# Reading an antibody interface on DEA08_05335, one mutation at a time

The target is the nucleoid-associated protein DEA08_05335 from a Planctomycetota bacterium.

Target sequence: MTGPGGFDLGNLMGMVQQAQQQAEQMKQKMAAELANKTVEGSTGGGMVKVTASGNGELRTLAIDESLYAPGEKDMLEDLIVAAVNVALKKAKELQEEAQQGEMQNMMGGMMGGMGGGGGMPDLSSLLGGMGGPPR

Starting design, an antibody Fv with each chain numbered sequentially: VH: QVQLQESGPGLVKPSETLSLTCTVSGGSTSFKYYFWTWIRQSPGKGLEWIGHIFNLRPIYYNPSLKSRLTISIDTSKTQFSLKLSSVTAADTAIYYCVRIDDLQPEDIWGQGTMVTVSS VL: DIQMTQSPSSLSASVGDRVTITCQASQDISYFFNWYQQKPGKAPKLLIYDASNLQTGVPSRFSGSGSGTDFTFTISSLQPEDIATYFCQHFDSKSSAFGGGTKVEIK

Predicted starting complex, target first:
Amino acid sequence: MTGPGGFDLGNLMGMVQQAQQQAEQMKQKMAAELANKTVEGSTGGGMVKVTASGNGELRTLAIDESLYAPGEKDMLEDLIVAAVNVALKKAKELQEEAQQGEMQNMMGGMMGGMGGGGGMPDLSSLLGGMGGPPR
Amino acid sequence: QVQLQESGPGLVKPSETLSLTCTVSGGSTSFKYYFWTWIRQSPGKGLEWIGHIFNLRPIYYNPSLKSRLTISIDTSKTQFSLKLSSVTAADTAIYYCVRIDDLQPEDIWGQGTMVTVSS
Amino acid sequence: DIQMTQSPSSLSASVGDRVTITCQASQDISYFFNWYQQKPGKAPKLLIYDASNLQTGVPSRFSGSGSGTDFTFTISSLQPEDIATYFCQHFDSKSSAFGGGTKVEIK
């Protein structure tokens, strides 16, 4: 903002467009990186194994043949659901770690661009509580 | 407050059959998603997995014991059992029954029962 | 048969020391691997499951790492109440095997 007492709406709209483009590029980069990662969920001591991407897309399902026995349908279904949920939780943890890493990169760029004399906003509340949860 | 308690003879003669029962008490009697397990501990071999049942099926045994071993479960009595035939002094150990939760990583151990194989 | 080779068989350390115990599986067991603590006269207690996850109520000074065949257990700052024997274990739907144990003592 330059000039006394006035807003330049054209400059404000330009800054908003650039921020939207940068946010969209960052989102696409993060989605691509997560898509290349794999997580595994397992139940029944390995009787059911599920893999998923970091974005939470399921990729593989492996089921031990003992679960195809007659009368095992309910257990098989329950173990599949449980294994999927383990994999999805791990994918969510990767997504949260990726978001935290991108936040730190943005802070580094902001600190470098702001120079030594500028006041830095307290961003600790944005970073607090984002550590990996215990299982 | 689930509790497991081993019971059976503390002294068994060589060549006879060791027979133990684990009684499950103090809570839900669901058998779903648990490994019903026997483990033993001796000064010579340390901790040794004997075998387990998962969700009433399937039964898996330690290969070194398989030819002499039977594990069974009786859901109506909330009990599971171990029979080991043709015992020798090498089978002298503390025997534990263990419930291992597959979905919430948790195990519950019995107190253990000493079994001595001696003439 | 899967065999677990645990080392050392015993160790002695001072309060506050970092303690490291290793375990090697005879074949790839992925993360189907646990650590137990056993105090005299008591049954073993699960500390760490799936190689690296702390069981509920276990102090954060305990940690585990590794996958495949090589696994490590660490006590970051040994406390008097940590005197015990520690065991590694492979456990899956079809089998289980324990390491030989590590007796931890205070100097």
């Amino acid at each position: 903002m330059t000039g006394p007492g006035g807003f330049d709406l054209g400059n404000l709209m330009g800054m908003v467009q650039q921020a939207q483009q940068q946010a969209e590029q960052m989102k696409q980069k993060m989605a691509a990186e997560l898509a290349n990662k794999t997580v595994e969920g397992s139940t029944g001591g390995g009787m059911v194994k599920v893999t998923a991407s970091g974005n939470g897309e399921l990729r593989t399902l492996a089921i031990d043949e003992s679960l195809y026995a007659p009368g095992e349908k309910d257990m098989l279904e329950d173990l599949i659901v449980a294994a999927v949920n383990v994999a999805l939780k791990k994918a969510k943890e990767l997504q949260e770690e990726a978001q935290q890493g991108e936040m730190q990169n943005m802070m580094g760029g902001m600190m470098g661009g702001m120079g030594g004399g500028g006041g830095m906003p307290d961003l600790s509340s944005l970073l607090g509580g984002m550590g990996g949860p215990p299982r | 407050q689930v509790q497991l308690q081993e019971s059976g003879p503390g002294l068994v003669k060589p060549s006879e059959t060791l027979s133990l029962t684990c009684t499950v008490s103090g809570g839900s009697t669901s058998f779903k998603y648990y490994f019903w397990t026997w483990i033993r501990q001796s000064p010579g071999k340390g901790l040794e997995w004997i075998g387990h049942i998962f969700n009433l099926r399937p039964i898996y045994y330690n290969p070194s014991l398989k030819s002499r071993l039977t594990i069974s479960i009786d859901t109506s009595k909330t009990q599971f059992s171990l029979k080991l035939s043709s015992v020798t002094a090498a089978d002298t150990a503390i025997y534990y029954c263990v419930r291992i939760d597959d979905l919430q990583p948790e195990d519950i151990w019995g107190q253990g029962t000493m079994v001595t194989v001696s003439s | 048969d899967i065999q677990m080779t645990q080392s050392p068989s015993s160790l002695s350390a001072s309060v506050g020391d970092r303690v490291t115990i290793t375990c090697q599986a005879s074949q790839d067991i992925s993360y189907f691997f646990n650590w137990y603590q056993q105090k005299p006269g008591k049954a073993p207690k699960l500390l760490i499951y799936d190689a690296s996850n702390l069981q509920t109520g276990v102090p954060s000074r305990f940690s585990g790492s590794g996958s495949g065949t090589d696994f490590t257990f660490t006590i970051s700052s040994l406390q008097p109440e940590d005197i015990a024997t520690y065991f590694c274990q492979h456990f899956d739907s079809k089998s289980s095997a324990f390491g030989g144990g590590t007796k931890v003592e205070i100097k």

Every structure here is a model, and every gain or loss in binding is a computed judgement, not a laboratory measurement.

## 1. Light-chain Phe32 to Tyr

Light-chain Phe32, in CDR-L1, packs on target residues Ser42, Gly45, Gly46 and Lys49, where a strand runs into a glycine-rich loop. The mutation to Tyr keeps the ring and adds a hydroxyl. Does this surface reward the extra polar group?

Result: predicted affinity is essentially unchanged, and the starting design remains the best design so far. Tyr32 gains a hydrogen bond to target Ser42 and still packs on Gly46 and Lys49, but its packing on Gly45 is gone. The new polar contact probably offsets the lost packing.

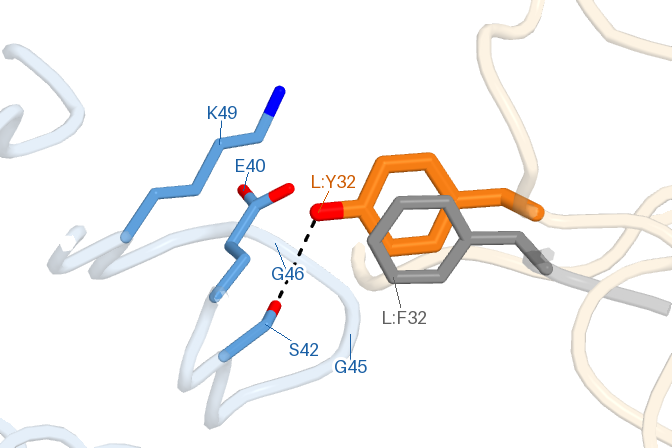
Light-chain Phe32 to Tyr, with the old side chain in gray, the new one in orange and target residues Glu40, Ser42, Gly45, Gly46 and Lys49 in blue. Dashes in these pictures mark polar contacts in a single prediction; the text goes by what most predictions agree on, which may be fewer bonds.

## 2. Heavy-chain Phe35 to Leu

Heavy-chain Phe35, in CDR-H1, packs on target Gly44. Leu is also hydrophobic, but it is smaller and has no ring. Is greasiness alone enough here?

Result: the mutation is predicted to be severely damaging, and it is not kept. The model no longer settles on a reliable pose, so there are no new contacts to compare. One plausible reading is that the flat aromatic ring suits bare glycine in a way that Leu cannot match.

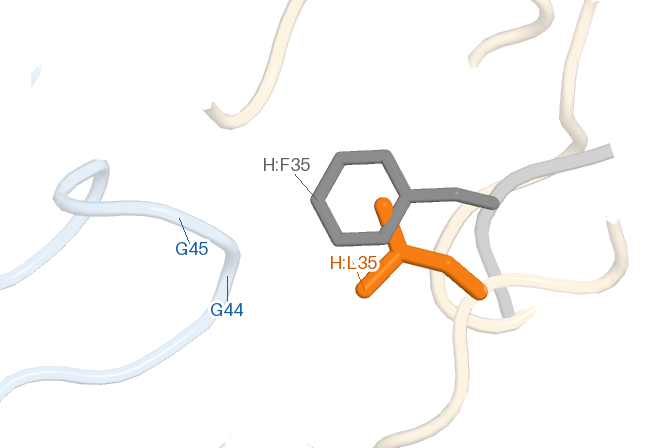
Heavy-chain Phe35 to Leu, shown with target residues Gly44 and Gly45.

## 3. Light-chain Asp50 to Tyr with Asp92 to Thr

This variant removes two acidic residues from the light chain. Asp50, in CDR-L2, has no steady contact with the target; Asp92, in CDR-L3, only grazes target Gly45. If neither does much at the interface, can both be replaced freely?

Result: predicted affinity falls sharply, and the best design so far stands. Again the model gives no trustworthy pose. The old contacts do not explain so large a drop, and the two mutations cannot be separated. The lesson is caution: a residue with few contacts is not necessarily a free position.

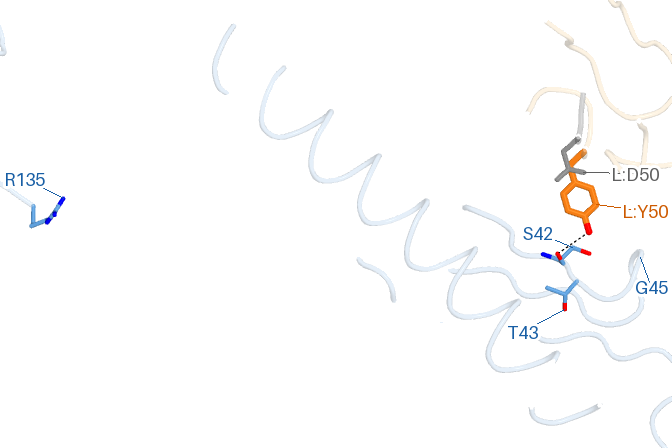
Light-chain Asp50 to Tyr, shown with target residues Ser42, Thr43, Gly45 and Arg135.

## 4. Light-chain Tyr31 to Phe with Phe32 to Ala

Two neighbours in CDR-L1 change together. Light-chain Tyr31 packs on target Glu40, while Phe32 covers Ser42, Gly45, Gly46 and Lys49. The pair goes from two rings to one. Must both rings be present?

Result: the double mutation is predicted to be tolerated, with binding about level, so the best design so far does not change. Phe31 now packs on target Ser42, Gly45 and Gly46, while Ala32 makes no steady contact. The backbone of light-chain Ser30 also gains a hydrogen bond to Lys49. It seems that one ring can take over much of its neighbour's work.

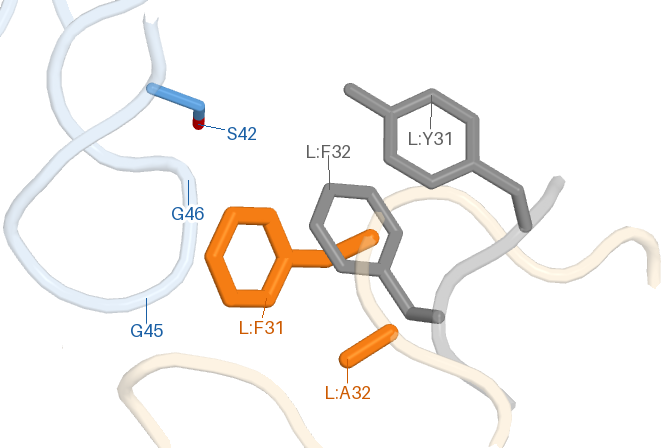
Light-chain Tyr31 to Phe and Phe32 to Ala, with the old binder laid onto the new pose, near target residues Ser42, Gly45 and Gly46.

## 5. Heavy-chain Pro58 to Ile

Heavy-chain Pro58, in CDR-H2, makes only slight contact with target Met47, a strand residue. Ile is a larger, branched hydrocarbon. What might it do beside a methionine?

Result: the mutation is predicted to improve binding, and the variant becomes the best design so far. Ile58 packs properly on Met47. The likely reason is simple: more hydrophobic surface against a hydrophobic side chain. Everything that follows is built on Ile58.

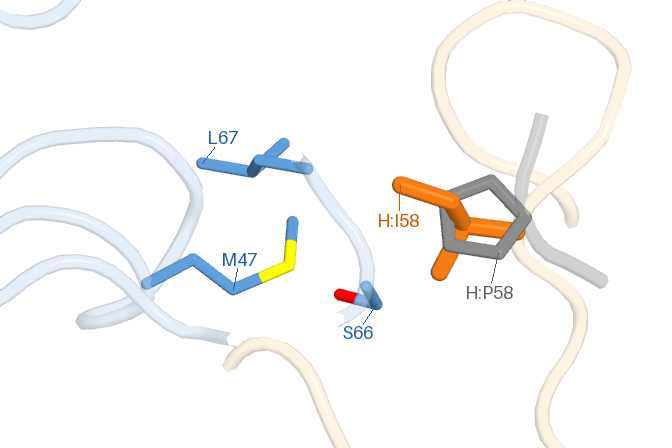
Heavy-chain Pro58 to Ile, shown with target residues Met47, Ser66 and Leu67.

## 6. Heavy-chain Asp102 to Arg

Heavy-chain Asp102, in CDR-H3, packs on target Thr43 and Gly44, and its side chain hydrogen-bonds to the backbone of Gly44 and Gly45. Arg reverses the charge and is much longer. Should losing such a well-connected residue hurt?

Result: predicted affinity holds steady, and Asp102 stays in the best design so far. Arg102 has only light contact with Thr43, Gly44 and Gly45. Elsewhere, heavy-chain Phe35 now packs on Met47 and light-chain Tyr31 hydrogen-bonds to Glu40. These gains may compensate for what is lost.

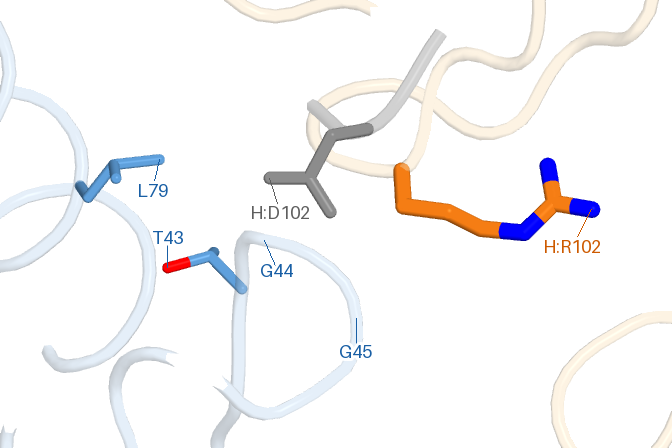
Heavy-chain Asp102 to Arg, shown with target residues Thr43, Gly44, Gly45 and Leu79.

## 7. Heavy-chain Ile58 to Leu

Back to heavy-chain position 58, where Ile packs on target Met47. Leu has the same number of carbons, branched differently. Does the exact shape matter?

Result: the swap is predicted to be neutral, so Ile58 is retained. Leu58 packs on both Met47 and Met75, and light-chain Tyr31 gains a hydrogen bond to Glu40, yet no predicted benefit follows. Similar size and greasiness probably make the two residues interchangeable here.

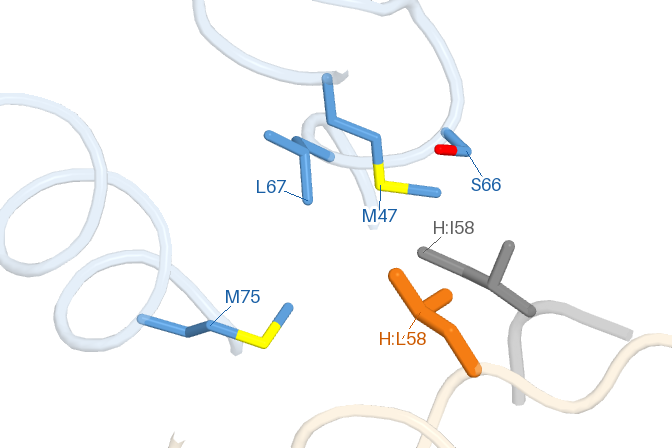
Heavy-chain Ile58 to Leu, shown with target residues Met47, Ser66, Leu67 and Met75.

## 8. Heavy-chain Phe54 to Leu with light-chain Tyr31 to Asn

Heavy-chain Phe54, in CDR-H2, packs on target Gly44, Met47 and Leu79. Light-chain Tyr31 hydrogen-bonds to Ser42. Both mutations remove a ring, one on each chain. Can the interface spare them?

Result: together they are expected to hurt, and the best design so far is unchanged. Leu54 packs on Met47 and Met75 but no longer on Gly44 or Leu79, and Asn31 makes no steady contact. Loss of aromatic surface is a reasonable suspect, though this variant cannot say which mutation matters more.

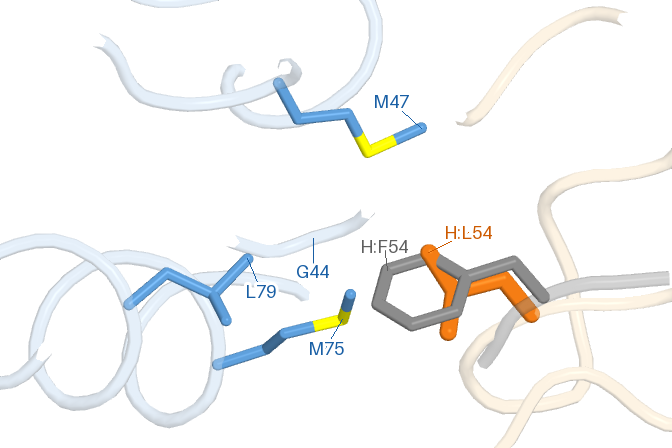
Heavy-chain Phe54 to Leu, shown with target residues Gly44, Met47, Met75 and Leu79.

## 9. Light-chain Phe32 to Leu with Ser93 to Thr

In the best design so far, light-chain Phe32 packs on target Gly46. Ser93, in CDR-L3, pairs backbone to backbone with Gly45 through a hydrogen bond and packs on Gly45 and Met47. Leu removes a ring; Thr adds one methyl group. Are these small steps?

Result: predicted affinity decreases greatly, and neither mutation is carried forward. Leu32 just brushes Gly45. Thr93 keeps the backbone pairing and the Met47 packing, and its side chain adds a hydrogen bond to the backbone of Gly44. Heavy-chain Arg57 stops packing on Glu72. These contacts do not account for the size of the fall, and the two mutations remain entangled.

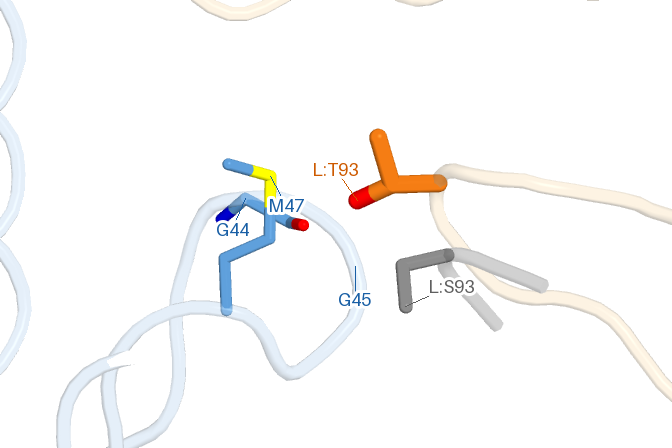
Light-chain Ser93 to Thr, shown with target residues Gly44, Gly45 and Met47.

## 10. Heavy-chain Arg57 to Lys with light-chain Ser30 to Gly

Heavy-chain Arg57, in CDR-H2, forms a salt bridge with target Glu72, packs on it, and hydrogen-bonds to the backbone of Ser66. Light-chain Ser30, in CDR-L1, is barely in contact with Glu40. Is a positive charge at position 57 sufficient, whatever carries it?

Result: the pair is predicted to be tolerated, with no clear change, and the best design so far keeps Arg57 and Ser30. Lys57 retains the salt bridge but not the other contacts; Gly30 touches nothing steadily. Heavy-chain Ile58 additionally packs on Met75. The preserved charge probably helps to hold binding level.

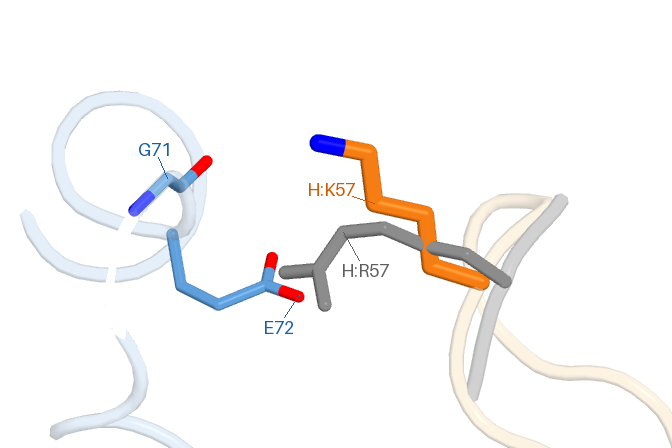
Heavy-chain Arg57 to Lys, with the old binder laid onto the new pose, near target residues Gly71 and Glu72.

## 11. Heavy-chain Tyr33 to Arg

Heavy-chain Tyr33, in CDR-H1, hydrogen-bonds to target Asp78 and packs on Asp78 and Leu79, both on a helix. Arg brings a positive charge close to an acidic residue. Will it find a partner?

Result: predicted affinity neither rises nor falls appreciably, so Tyr33 stays. Arg33 makes no salt bridge and only skims Met75. Around it, heavy-chain Lys32 gains a salt bridge with Glu72 and Leu103 packs on Leu79, while Arg57 loses its packing on Glu72 and light-chain Lys94 its salt bridge with Asp64. Gains and losses may roughly cancel.

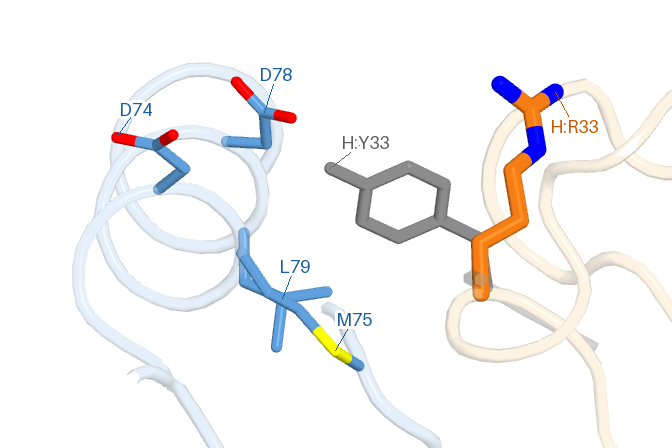
Heavy-chain Tyr33 to Arg, shown with target residues Asp74, Met75, Asp78 and Leu79.

## 12. Light-chain Ser93 to Trp

Here light-chain Ser93 changes alone. It holds the backbone pairing with target Gly45 and packs on Gly45 and Met47. Trp is the largest side chain available. Does more surface mean better binding?

Result: the mutation is predicted to impair binding, and Ser93 is kept. Trp93 preserves the pairing and packs on Gly45, Gly46, Met47 and Asp64. Light-chain Tyr31 gains a hydrogen bond to Glu40, but Lys94 loses its salt bridge with Asp64. That loss alone is a weak explanation, since the Arg33 variant shares it without penalty; the sheer bulk of Trp may be poorly accommodated.

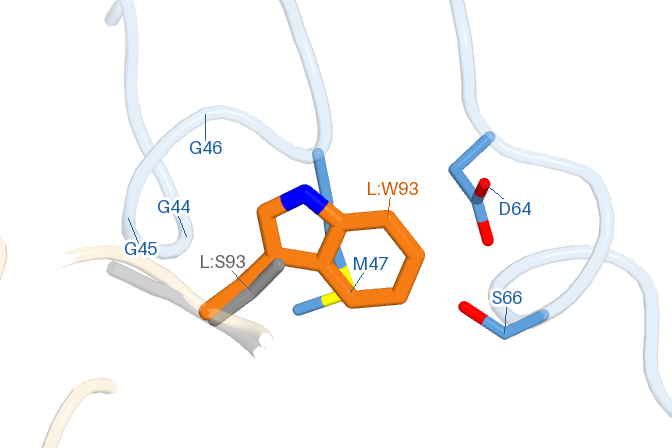
Light-chain Ser93 to Trp, shown with target residues Gly44, Gly45, Gly46, Met47, Asp64 and Ser66.

## 13. Heavy-chain Asp102 to Glu

Heavy-chain Asp102 packs on target Thr43 and Gly44 and hydrogen-bonds to the backbone of Gly44 and Gly45. Glu keeps the charge but is one carbon longer. Is the shorter acid special?

Result: binding is predicted to stay about the same, and the best design so far is not replaced. Glu102 packs on Gly44 and hydrogen-bonds to the backbone of Gly45 only, while heavy-chain Tyr33 loses its packing on Leu79. Keeping the acidic group probably preserves part of the original interaction.

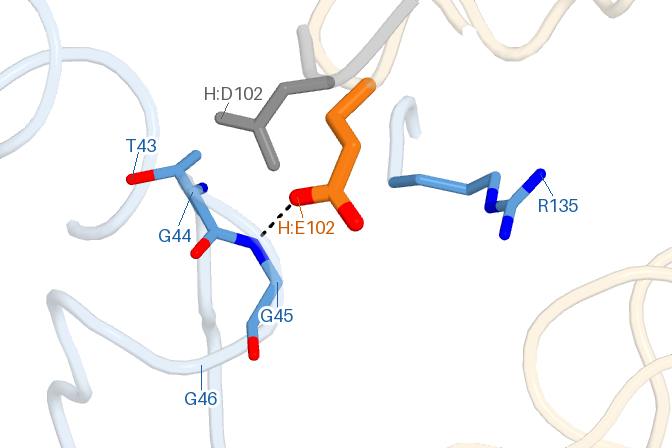
Heavy-chain Asp102 to Glu, with the old binder laid onto the new pose, near target residues Thr43, Gly44, Gly45, Gly46 and Arg135.

## 14. Heavy-chain Asn55 to Ala with Asp107 to Val

Heavy-chain Asn55, in CDR-H2, packs on target Met75. Asp107, in CDR-H3, has no steady target contact. Both mutations replace a polar residue with a hydrophobic one. What happens when polarity is trimmed like this?

Result: the combination is predicted to be advantageous and becomes the best design so far. Ala55 still packs on Met75, and Val107, like Asp107, touches nothing steadily. Heavy-chain Lys32 gains a salt bridge with Asp74 and packs on Met75, and Leu103 packs on Leu79, though Tyr33 gives up Leu79. A small apolar residue may suit Met75 better than Asn does, but the credit cannot be divided between the two mutations.

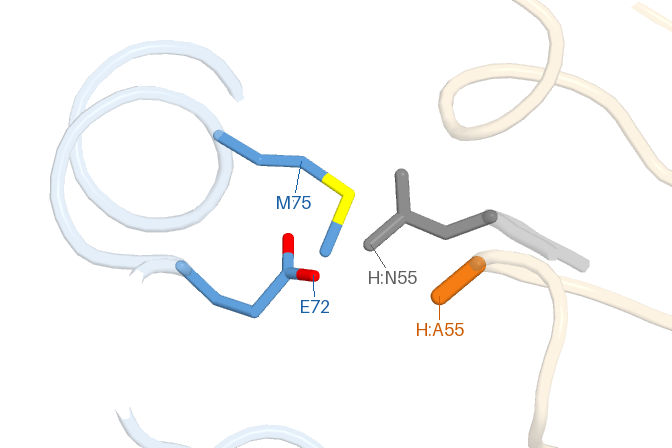
Heavy-chain Asn55 to Ala, shown with target residues Glu72 and Met75.

## The overall best design

The best design overall carries heavy-chain Pro58 to Ile, Asn55 to Ala and Asp107 to Val. Its predicted affinity is far better than that of the starting design.

Final design: VH: QVQLQESGPGLVKPSETLSLTCTVSGGSTSFKYYFWTWIRQSPGKGLEWIGHIFALRIIYYNPSLKSRLTISIDTSKTQFSLKLSSVTAADTAIYYCVRIDDLQPEVIWGQGTMVTVSS VL: DIQMTQSPSSLSASVGDRVTITCQASQDISYFFNWYQQKPGKAPKLLIYDASNLQTGVPSRFSGSGSGTDFTFTISSLQPEDIATYFCQHFDSKSSAFGGGTKVEIK

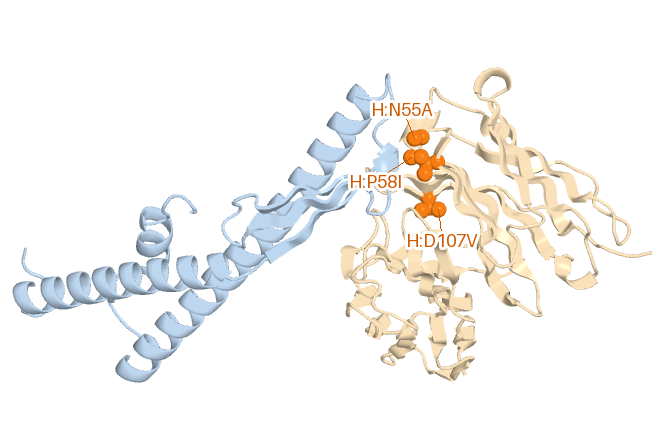
The whole final complex, with the target in pale blue, the binder in pale orange and the side chains that differ from the start as orange spheres.

## What this target wants from a binder

The predictions favor aromatic side chains over the glycine loop, Gly44 to Gly46. Heavy-chain Phe35 has the clearest case, because Leu alone is severely damaging there. Phe54 probably belongs with it, although its Leu mutation was tested only alongside another. In CDR-L1, at least one ring at light-chain positions 31 and 32 looks sensible: Phe or Tyr serves at 32, and Ala is tolerated there when Phe sits at 31.

Around Met47 and Met75, they favor hydrophobic residues of fitting size: Ile or Leu at heavy-chain 58 and, less certainly, Ala at 55. Near the acidic residues Glu72 and Asp74, positive charge fits, with Lys at heavy-chain 32 and Arg or Lys at 57.

At light-chain 93, keep Ser: Trp is predicted to impair binding, and Thr is unproven because it came with another mutation. Heavy-chain 33 and 102 are more forgiving than their contacts suggest. Finally, avoid replacing light-chain Asp50 and Asp92 together, however idle they look.